Side-chain swaps in a nanobody designed against a TRCF domain-containing protein

The target was a TRCF domain-containing protein from Enterobacteriaceae, and the sequence used may represent only one domain of it. The site combined a helical surface with adjoining strands and loops. All structures were modeled, and every binding outcome was predicted from those models rather than measured.

Target sequence: DELNDLRTELVDRFGTLPDAGRFLLASATIRLEAEKLGIKRIEAHEQGGFIEFGEKHKVSPNFLISLLQNQPKTFRLDGPVRLKFVHDLSERVTRIEFIKQLLRDCADNLLEA

Starting nanobody (VHH) sequence: QVQLVESGGGLVQPGGSLRLSCAASGIIINIFDVGWYRQAPGKQRELVARSDPGGSTDYADSVKGRFTISRDNDKSTVYLQMNSLKPEDTAVYYCNIAFRFGGSVPQWQSWGQGTQVTVSS

Computed backbone of the complex, before any changes:
């Protein structure tokens, strides 16, 4: 039973204990959305992070290109499979909302055919 | 909206050199694989040289040591320096820009119209 060959992982590198219950619920939501998009891994820390895409991810290349070209100070490539983001995410709530919004934007821009 | 315009082709004697340029408009090339392909009459288009965003390069065995791909991201221009040209290098050369993210197959790409290179006495 290979329940999920595409493993999605949210790593809170600098996380602390307050609001642990809210973080757990939000990360389950984030994990479910990331899995639908073919995202293998999300890491976020106080100064940014990255999204690691799977080979058969469903996010439109036009959207990814526009993101990288129009917001180059915030989004960059980090190798062939990672979208790096740079943002002040020192507040955990901000970190979670940033990731949720980015995933929502990806979900609004799916690869067709 | 995205346009690739090749230049620098022409007629050259064996042993000579040419430098091909590909000017990209409507796009910033730093996030793309860039490459040169060629097609001789009656043959399939083949990879000549490719460079990924990180600067790693890949060359066809037949051109290694003679051809060098480079890019100038600030000018959105791709180059192919071709030295020690042989009659077998005669072909139409095409510029290619590809977004290859998360997989080995390009998810988006664009091609130039091609420039003729003829190596002949």

Residues were numbered sequentially along each chain, not by an antibody scheme. On the target, P61, N62, L64, I65, L68 and Q69 lay in helices; F53, G54, L77, R82 and L83 in strands; and E55, H57, P80, V81 and L111 in loops. The starting binder met this site through CDR1 (I28, I31, F32), CDR2 (P53) and CDR3 (F99, F101, G102, Q107, W108). Each mutant carried one swap in the binder and was compared with the baseline, the best design up to that point.

1. I31V, in CDR1, greatly reduced predicted binding. The isoleucine had rested against target I65, L68 and L77, whereas the valine mutant could not be placed reliably on the target. Valine is only one carbon smaller, which suggested that this hydrophobic patch needed the full reach of isoleucine.

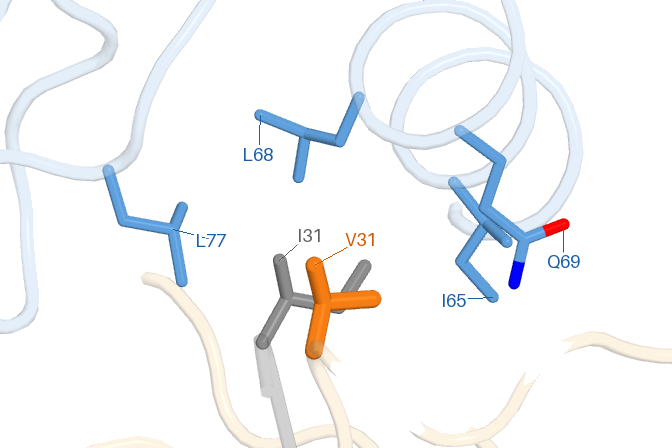
Binder swap I31V near target I65, L68, Q69 and L77, with the old side chain gray, the new one orange and target residues blue. Throughout, dashed lines are the polar contacts of just the one model drawn; the discussion ignores those that don't recur across predictions.

2. F101W, in CDR3, came out far behind in the prediction. The phenylalanine had sat in a largely hydrophobic pocket formed by target F53, L64, L77, P80, V81, R82 and L83, with its backbone hydrogen-bonded to H57. Tryptophan yielded no dependable complex, perhaps because its double ring was too bulky for that space.

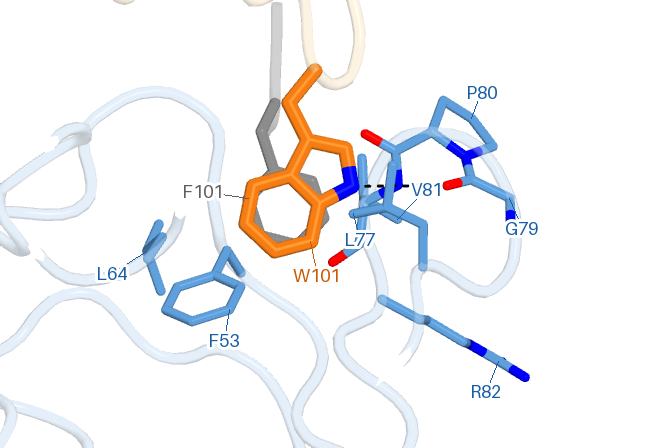
F101W among target F53, L64, L77, P80, V81 and R82.

3. With I28K, in CDR1, predicted affinity rose. The backbone hydrogen bond from this position to target Q69 remained, and the lysine side chain added another to the backbone of Q69. A long side chain ending in a hydrogen-bond donor can do this where isoleucine cannot, which may explain the gain. The I28K mutant became the baseline.

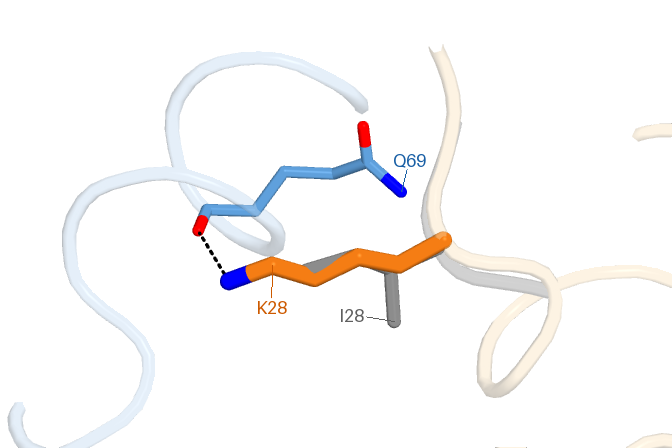
I28K beside target Q69.

4. The predicted effect of G102K, in CDR3, was negative. Glycine had made backbone-to-backbone hydrogen bonds with target E55 and P80. Lysine lost these, instead lying against G54, E55 and V81 and forming a salt bridge with E55. The charge pair apparently did not compensate for the lost main-chain pairing, and the swap was dropped.

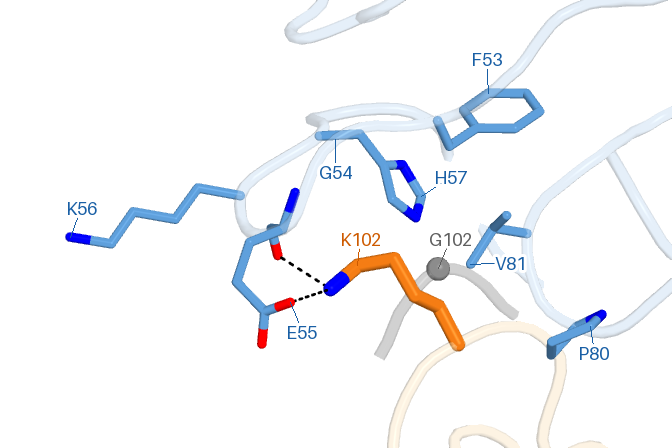
G102K with target F53, G54, E55, H57, P80 and V81.

5. N30K, in CDR1, reduced predicted binding. The asparagine had only grazed target Q69, and the lysine found no consistent partner. Nearby, binder K28 lost its side-chain hydrogen bond to Q69. A second positive charge may have unsettled the loop while offering the target nothing in return.

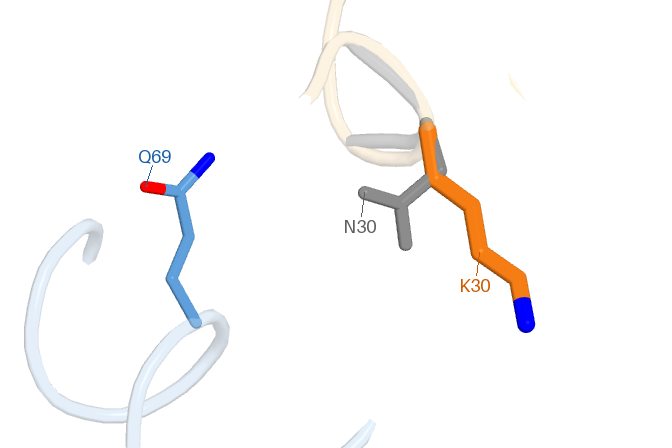
N30K near target Q69.

6. Predicted affinity fell sharply with F101S. Serine kept the backbone hydrogen bond to target H57 and added one through its hydroxyl, but of the pocket residues it touched only F53. Binder I31 also lost contact with target L77, and binder K28 lost its side-chain bond to Q69. An extra hydrogen bond seemed a poor exchange for leaving a hydrophobic pocket mostly empty.

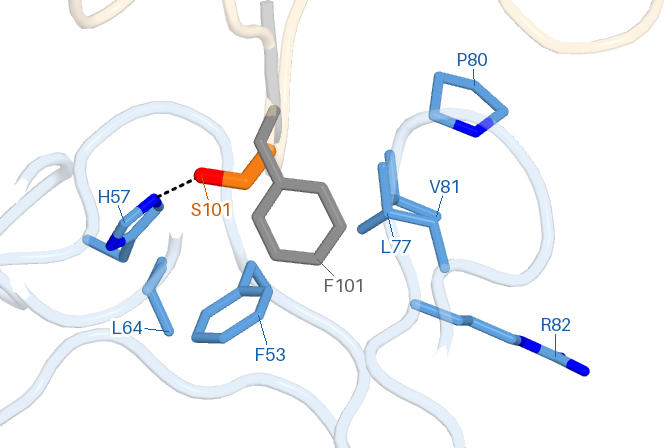
F101S with target F53, H57, L64, L77, P80, V81 and R82.

7. F32W, in CDR1, had a strongly negative predicted effect. The phenylalanine had leaned on I65 of the target helix, and the mutant gave no trustworthy binding arrangement. The larger ring may not have fitted between the loop and the helix.

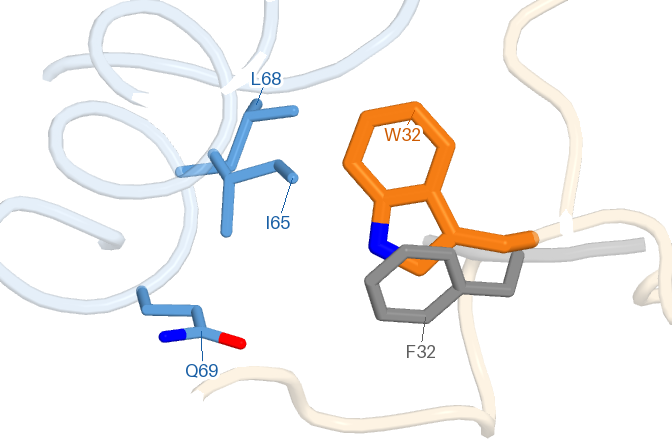
F32W near target I65, L68 and Q69.

8. G102P left predicted binding essentially unchanged. Proline gave up the glycine's backbone bonds to target E55 and P80 but nestled against F53, H57 and V81, while neighboring binder G103 took over the backbone pairing with P80. Binder Q107 lost its hydrogen bond to H57. Gains and losses appeared to cancel, and the baseline kept glycine.

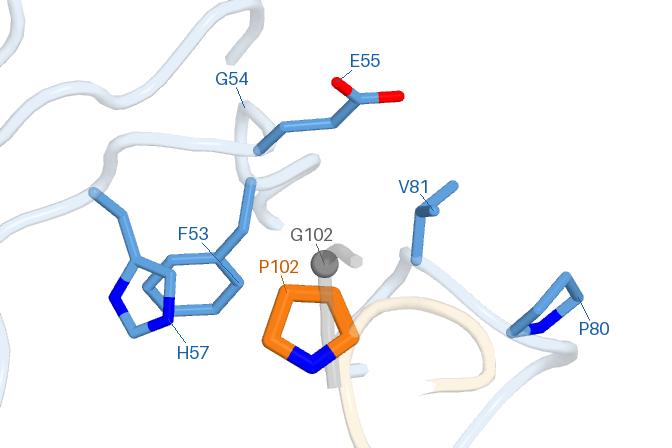
G102P with target F53, G54, E55, H57, P80 and V81.

9. F32N put the design far behind in the prediction. With a small polar amide replacing the ring that had covered target I65, no convincing complex emerged. Together with F32W, this suggested that the position needed a nonpolar side chain of about phenylalanine's size.

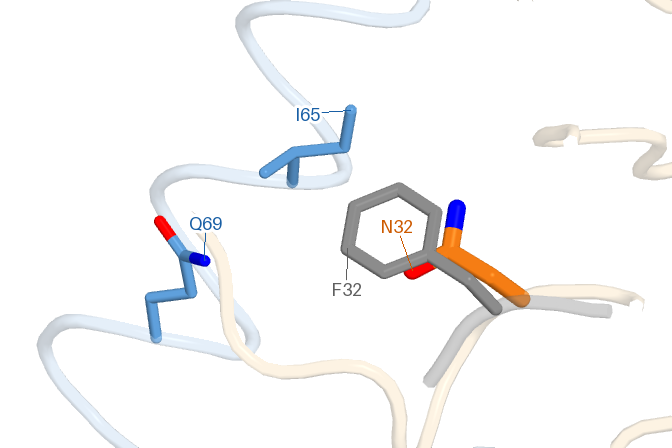
F32N near target I65 and Q69.

10. P106G, in CDR3, improved predicted binding. The proline had made no persistent contact, and the glycine merely brushed target P61 and L111. Elsewhere, the backbone of binder G102 gained a hydrogen bond to target H57, while binder Q107 let go of H57 and P61 and binder K28 lost its side-chain bond to Q69. These mixed changes did not clearly explain the gain, although removing a rigid proline may have let CDR3 settle more comfortably. The baseline became I28K/P106G.

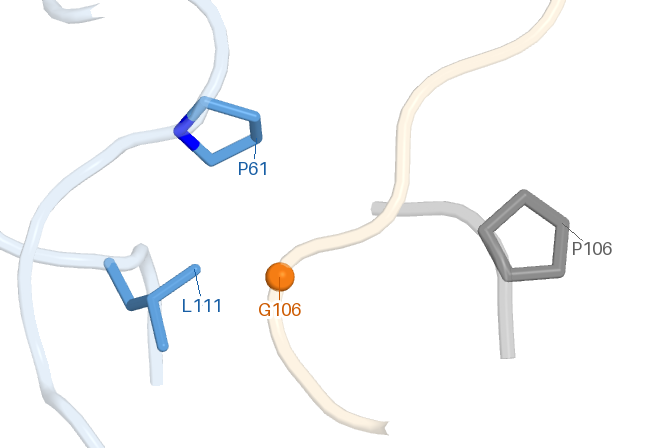
P106G near target P61 and L111, with the P106 binder overlaid on the pose of the G106 binder.

11. With G102L, predicted affinity fell. Leucine kept the backbone pairing with target P80 and lay against F53, H57 and V81, but the backbone bond to H57 disappeared, and binder F101 lost contact with target L83. Proline had touched the same residues without penalty, so the cost may have come from the longer, branched side chain shifting the loop.

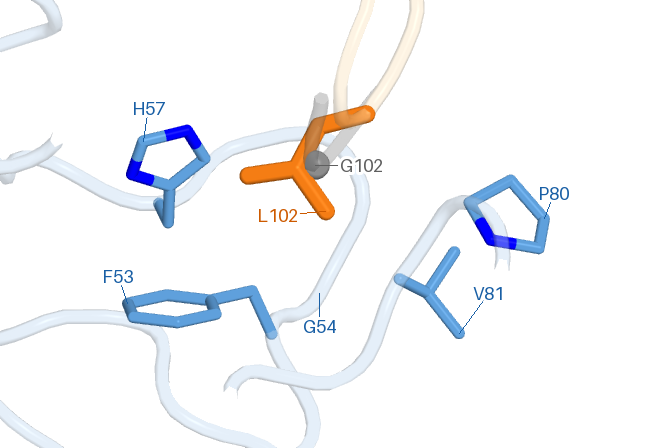
G102L with target F53, G54, H57, P80 and V81.

12. V105E, in CDR3, made no appreciable difference to predicted binding. The valine had touched target K56 and L111, whereas glutamate engaged nothing consistently and formed no salt bridge with K56. Binder G102 also lost its backbone bond to target H57. These contacts seemed to contribute little, and valine was retained.

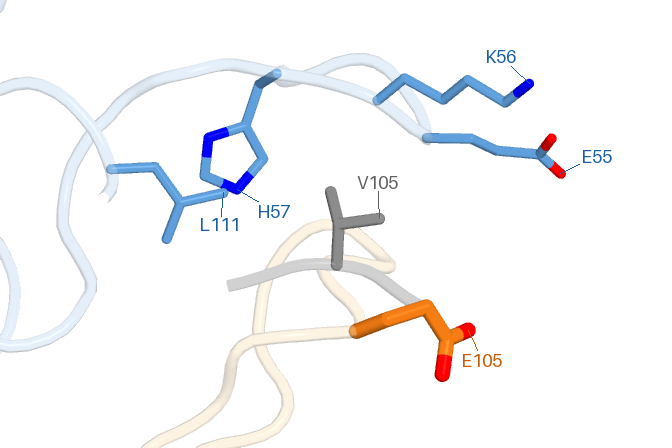
V105E near target E55, K56, H57 and L111.

13. F101L came out ahead in the prediction. Leucine still contacted target F53, L77, V81 and R82, though no longer L64, P80 or L83, and a backbone hydrogen bond to H57 formed at binder position 101 in place of the one from G102. Binder I31 gained contact with target Q69, and binder Q107 with target L111. A more compact side chain that was still hydrophobic may have seated the whole binder better, despite touching less of the pocket. The baseline became I28K/F101L/P106G.

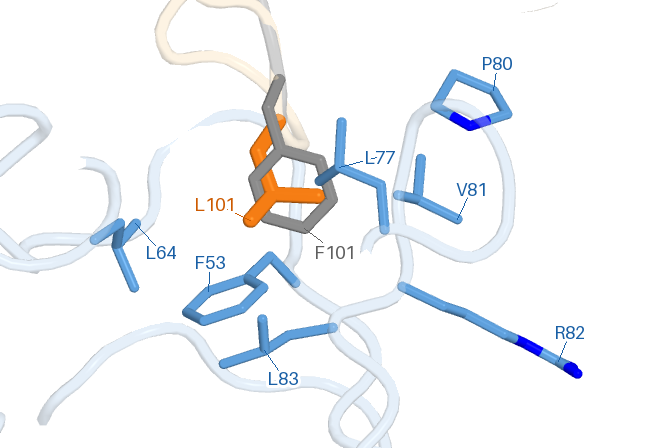
F101L among target F53, L64, L77, P80, V81, R82 and L83.

14. G102E sharply reduced predicted binding. Glutamate kept the backbone pairing with target P80, gained a backbone bond to H57 and touched E55 and V81, but this brought its negative charge close to that of E55. Binder L101 lost its H57 bond and its contact with R82, and binder I31 parted from Q69. Charge repulsion probably added to the cost of a long side chain here, consistent with the milder setbacks for lysine and leucine.

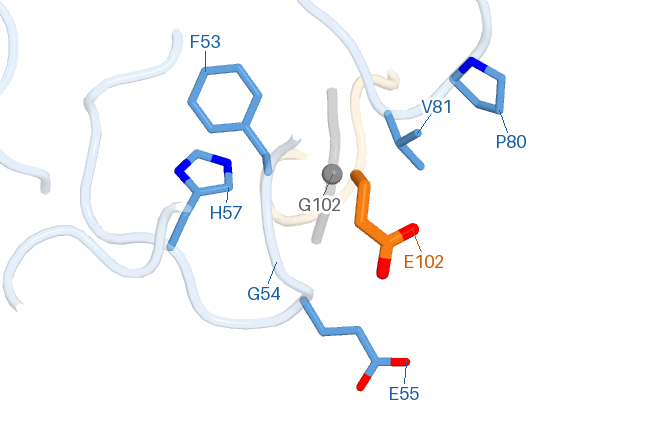
G102E with target F53, G54, E55, H57, P80 and V81.

15. The predicted effect of L101Q was strongly negative. Leucine had fitted against target F53, L77, V81 and R82, but the glutamine mutant had no well-defined position on the target. Because the two side chains are similar in size, the likely cause was the cost of burying a polar amide in nonpolar surroundings.

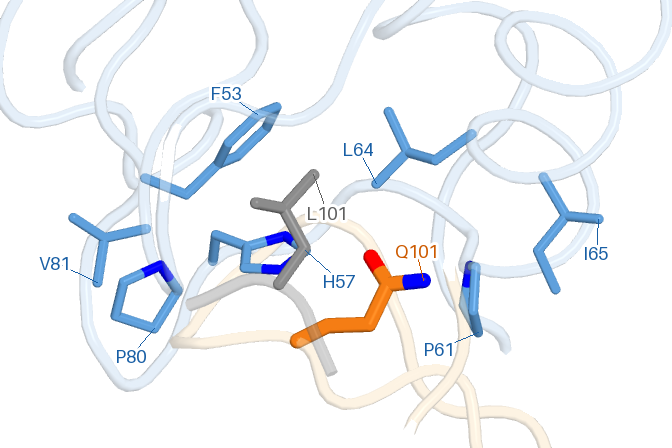
L101Q, overlaid on the pose of the L101 design, with target F53, H57, P61, L64, I65, P80 and V81.

16. Predicted affinity fell steeply with F99S, in CDR3. The phenylalanine had spanned target P61, L64, I65 and L68, the nonpolar face of the helical surface, and serine left the modeled complex uncertain. A small hydroxyl side chain could hardly cover that face, so the ring was probably a main anchor.

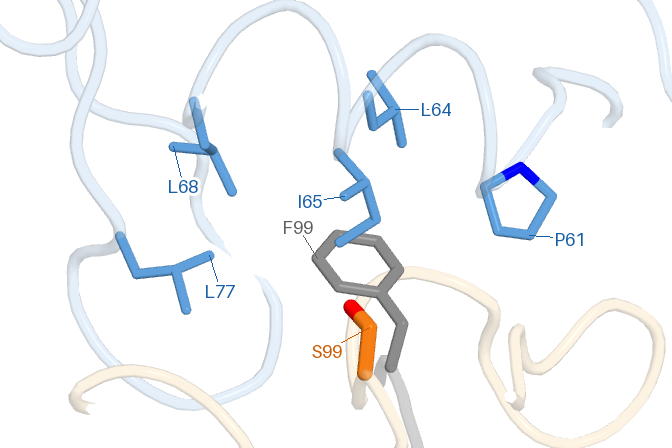
F99S near target P61, L64, I65, L68 and L77.

17. L101Y greatly reduced predicted binding. Tyrosine kept the leucine's contacts and its backbone bond to target H57, reached L64 and P80 as well, and hydrogen-bonded to the backbones of R82 and L83. The only contact lost was between binder Q107 and target L111, so the contacts did not account for the result. Since phenylalanine had been tolerated, the added hydroxyl may have crowded the pocket or been costly to bury.

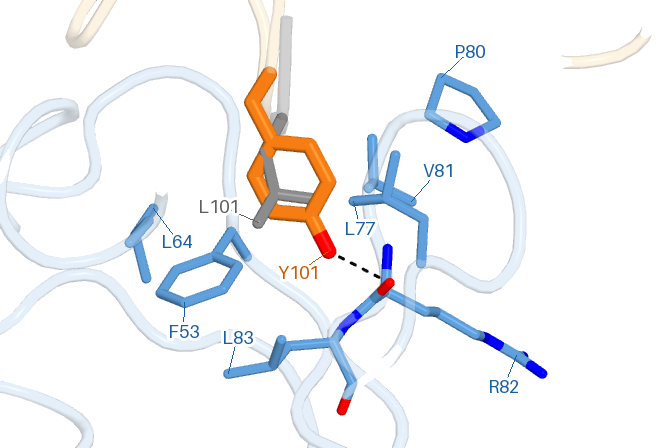
L101Y among target F53, L64, L77, P80, V81, R82 and L83.

18. I31L finished far behind the baseline in the prediction. Leucine still touched target L68, Q69 and L77 but lost I65, and binder K28 lost its backbone hydrogen bond to Q69. Leucine matches isoleucine in size while valine matches it in branching, so the two results implied that this position needed both features.

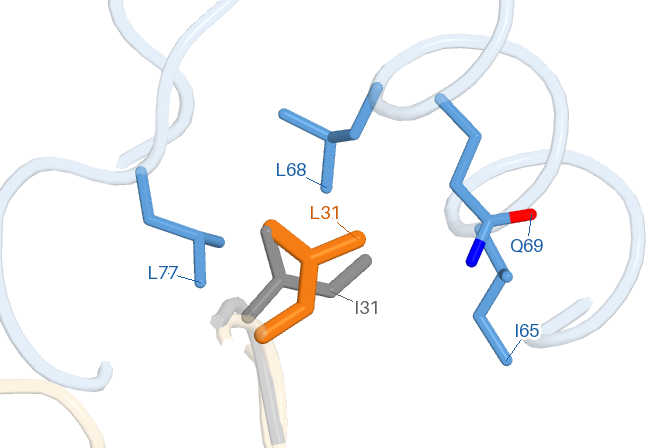
I31L with target I65, L68, Q69 and L77.

The best design overall was I28K/F101L/P106G. Its predicted binding was greatly improved over that of the starting nanobody, and its interface was modeled with confidence.

Final sequence: QVQLVESGGGLVQPGGSLRLSCAASGIKINIFDVGWYRQAPGKQRELVARSDPGGSTDYADSVKGRFTISRDNDKSTVYLQMNSLKPEDTAVYYCNIAFRLGGSVGQWQSWGQGTQVTVSS

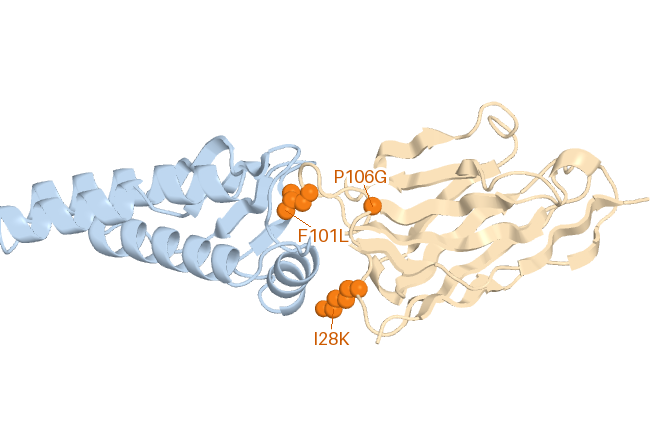
The whole final complex, with the target pale blue, the binder pale orange and side chains that differ from the start shown as orange spheres.

Against this target, the predictions favored closely fitted hydrophobic side chains at binder positions 31, 32, 99 and 101. The target surface of P61, L64, I65, L68 and L77 was best served by isoleucine at 31 and phenylalanine at 32 and 99, with binder P53 and W108 also in contact but untested. The pocket around target F53, L77, V81 and R82 preferred leucine at 101 and accepted phenylalanine, while larger rings and polar side chains fared much worse.

Around this core, the predictions favored glycine at binder position 102, pairing with the backbone of target P80, with proline about as good. They also favored flexible glycine over proline at 106, and lysine over isoleucine at 28 beside target Q69, although the lysine's extra hydrogen bond did not persist in the final model. They argued against lysine at 30, against resizing or reshaping the side chains at 31 and 32, against polar replacements in the hydrophobic core, and against long side chains at 102, above all an acidic one next to target E55. Added hydrogen bonds or a salt bridge did not by themselves ensure stronger predicted binding.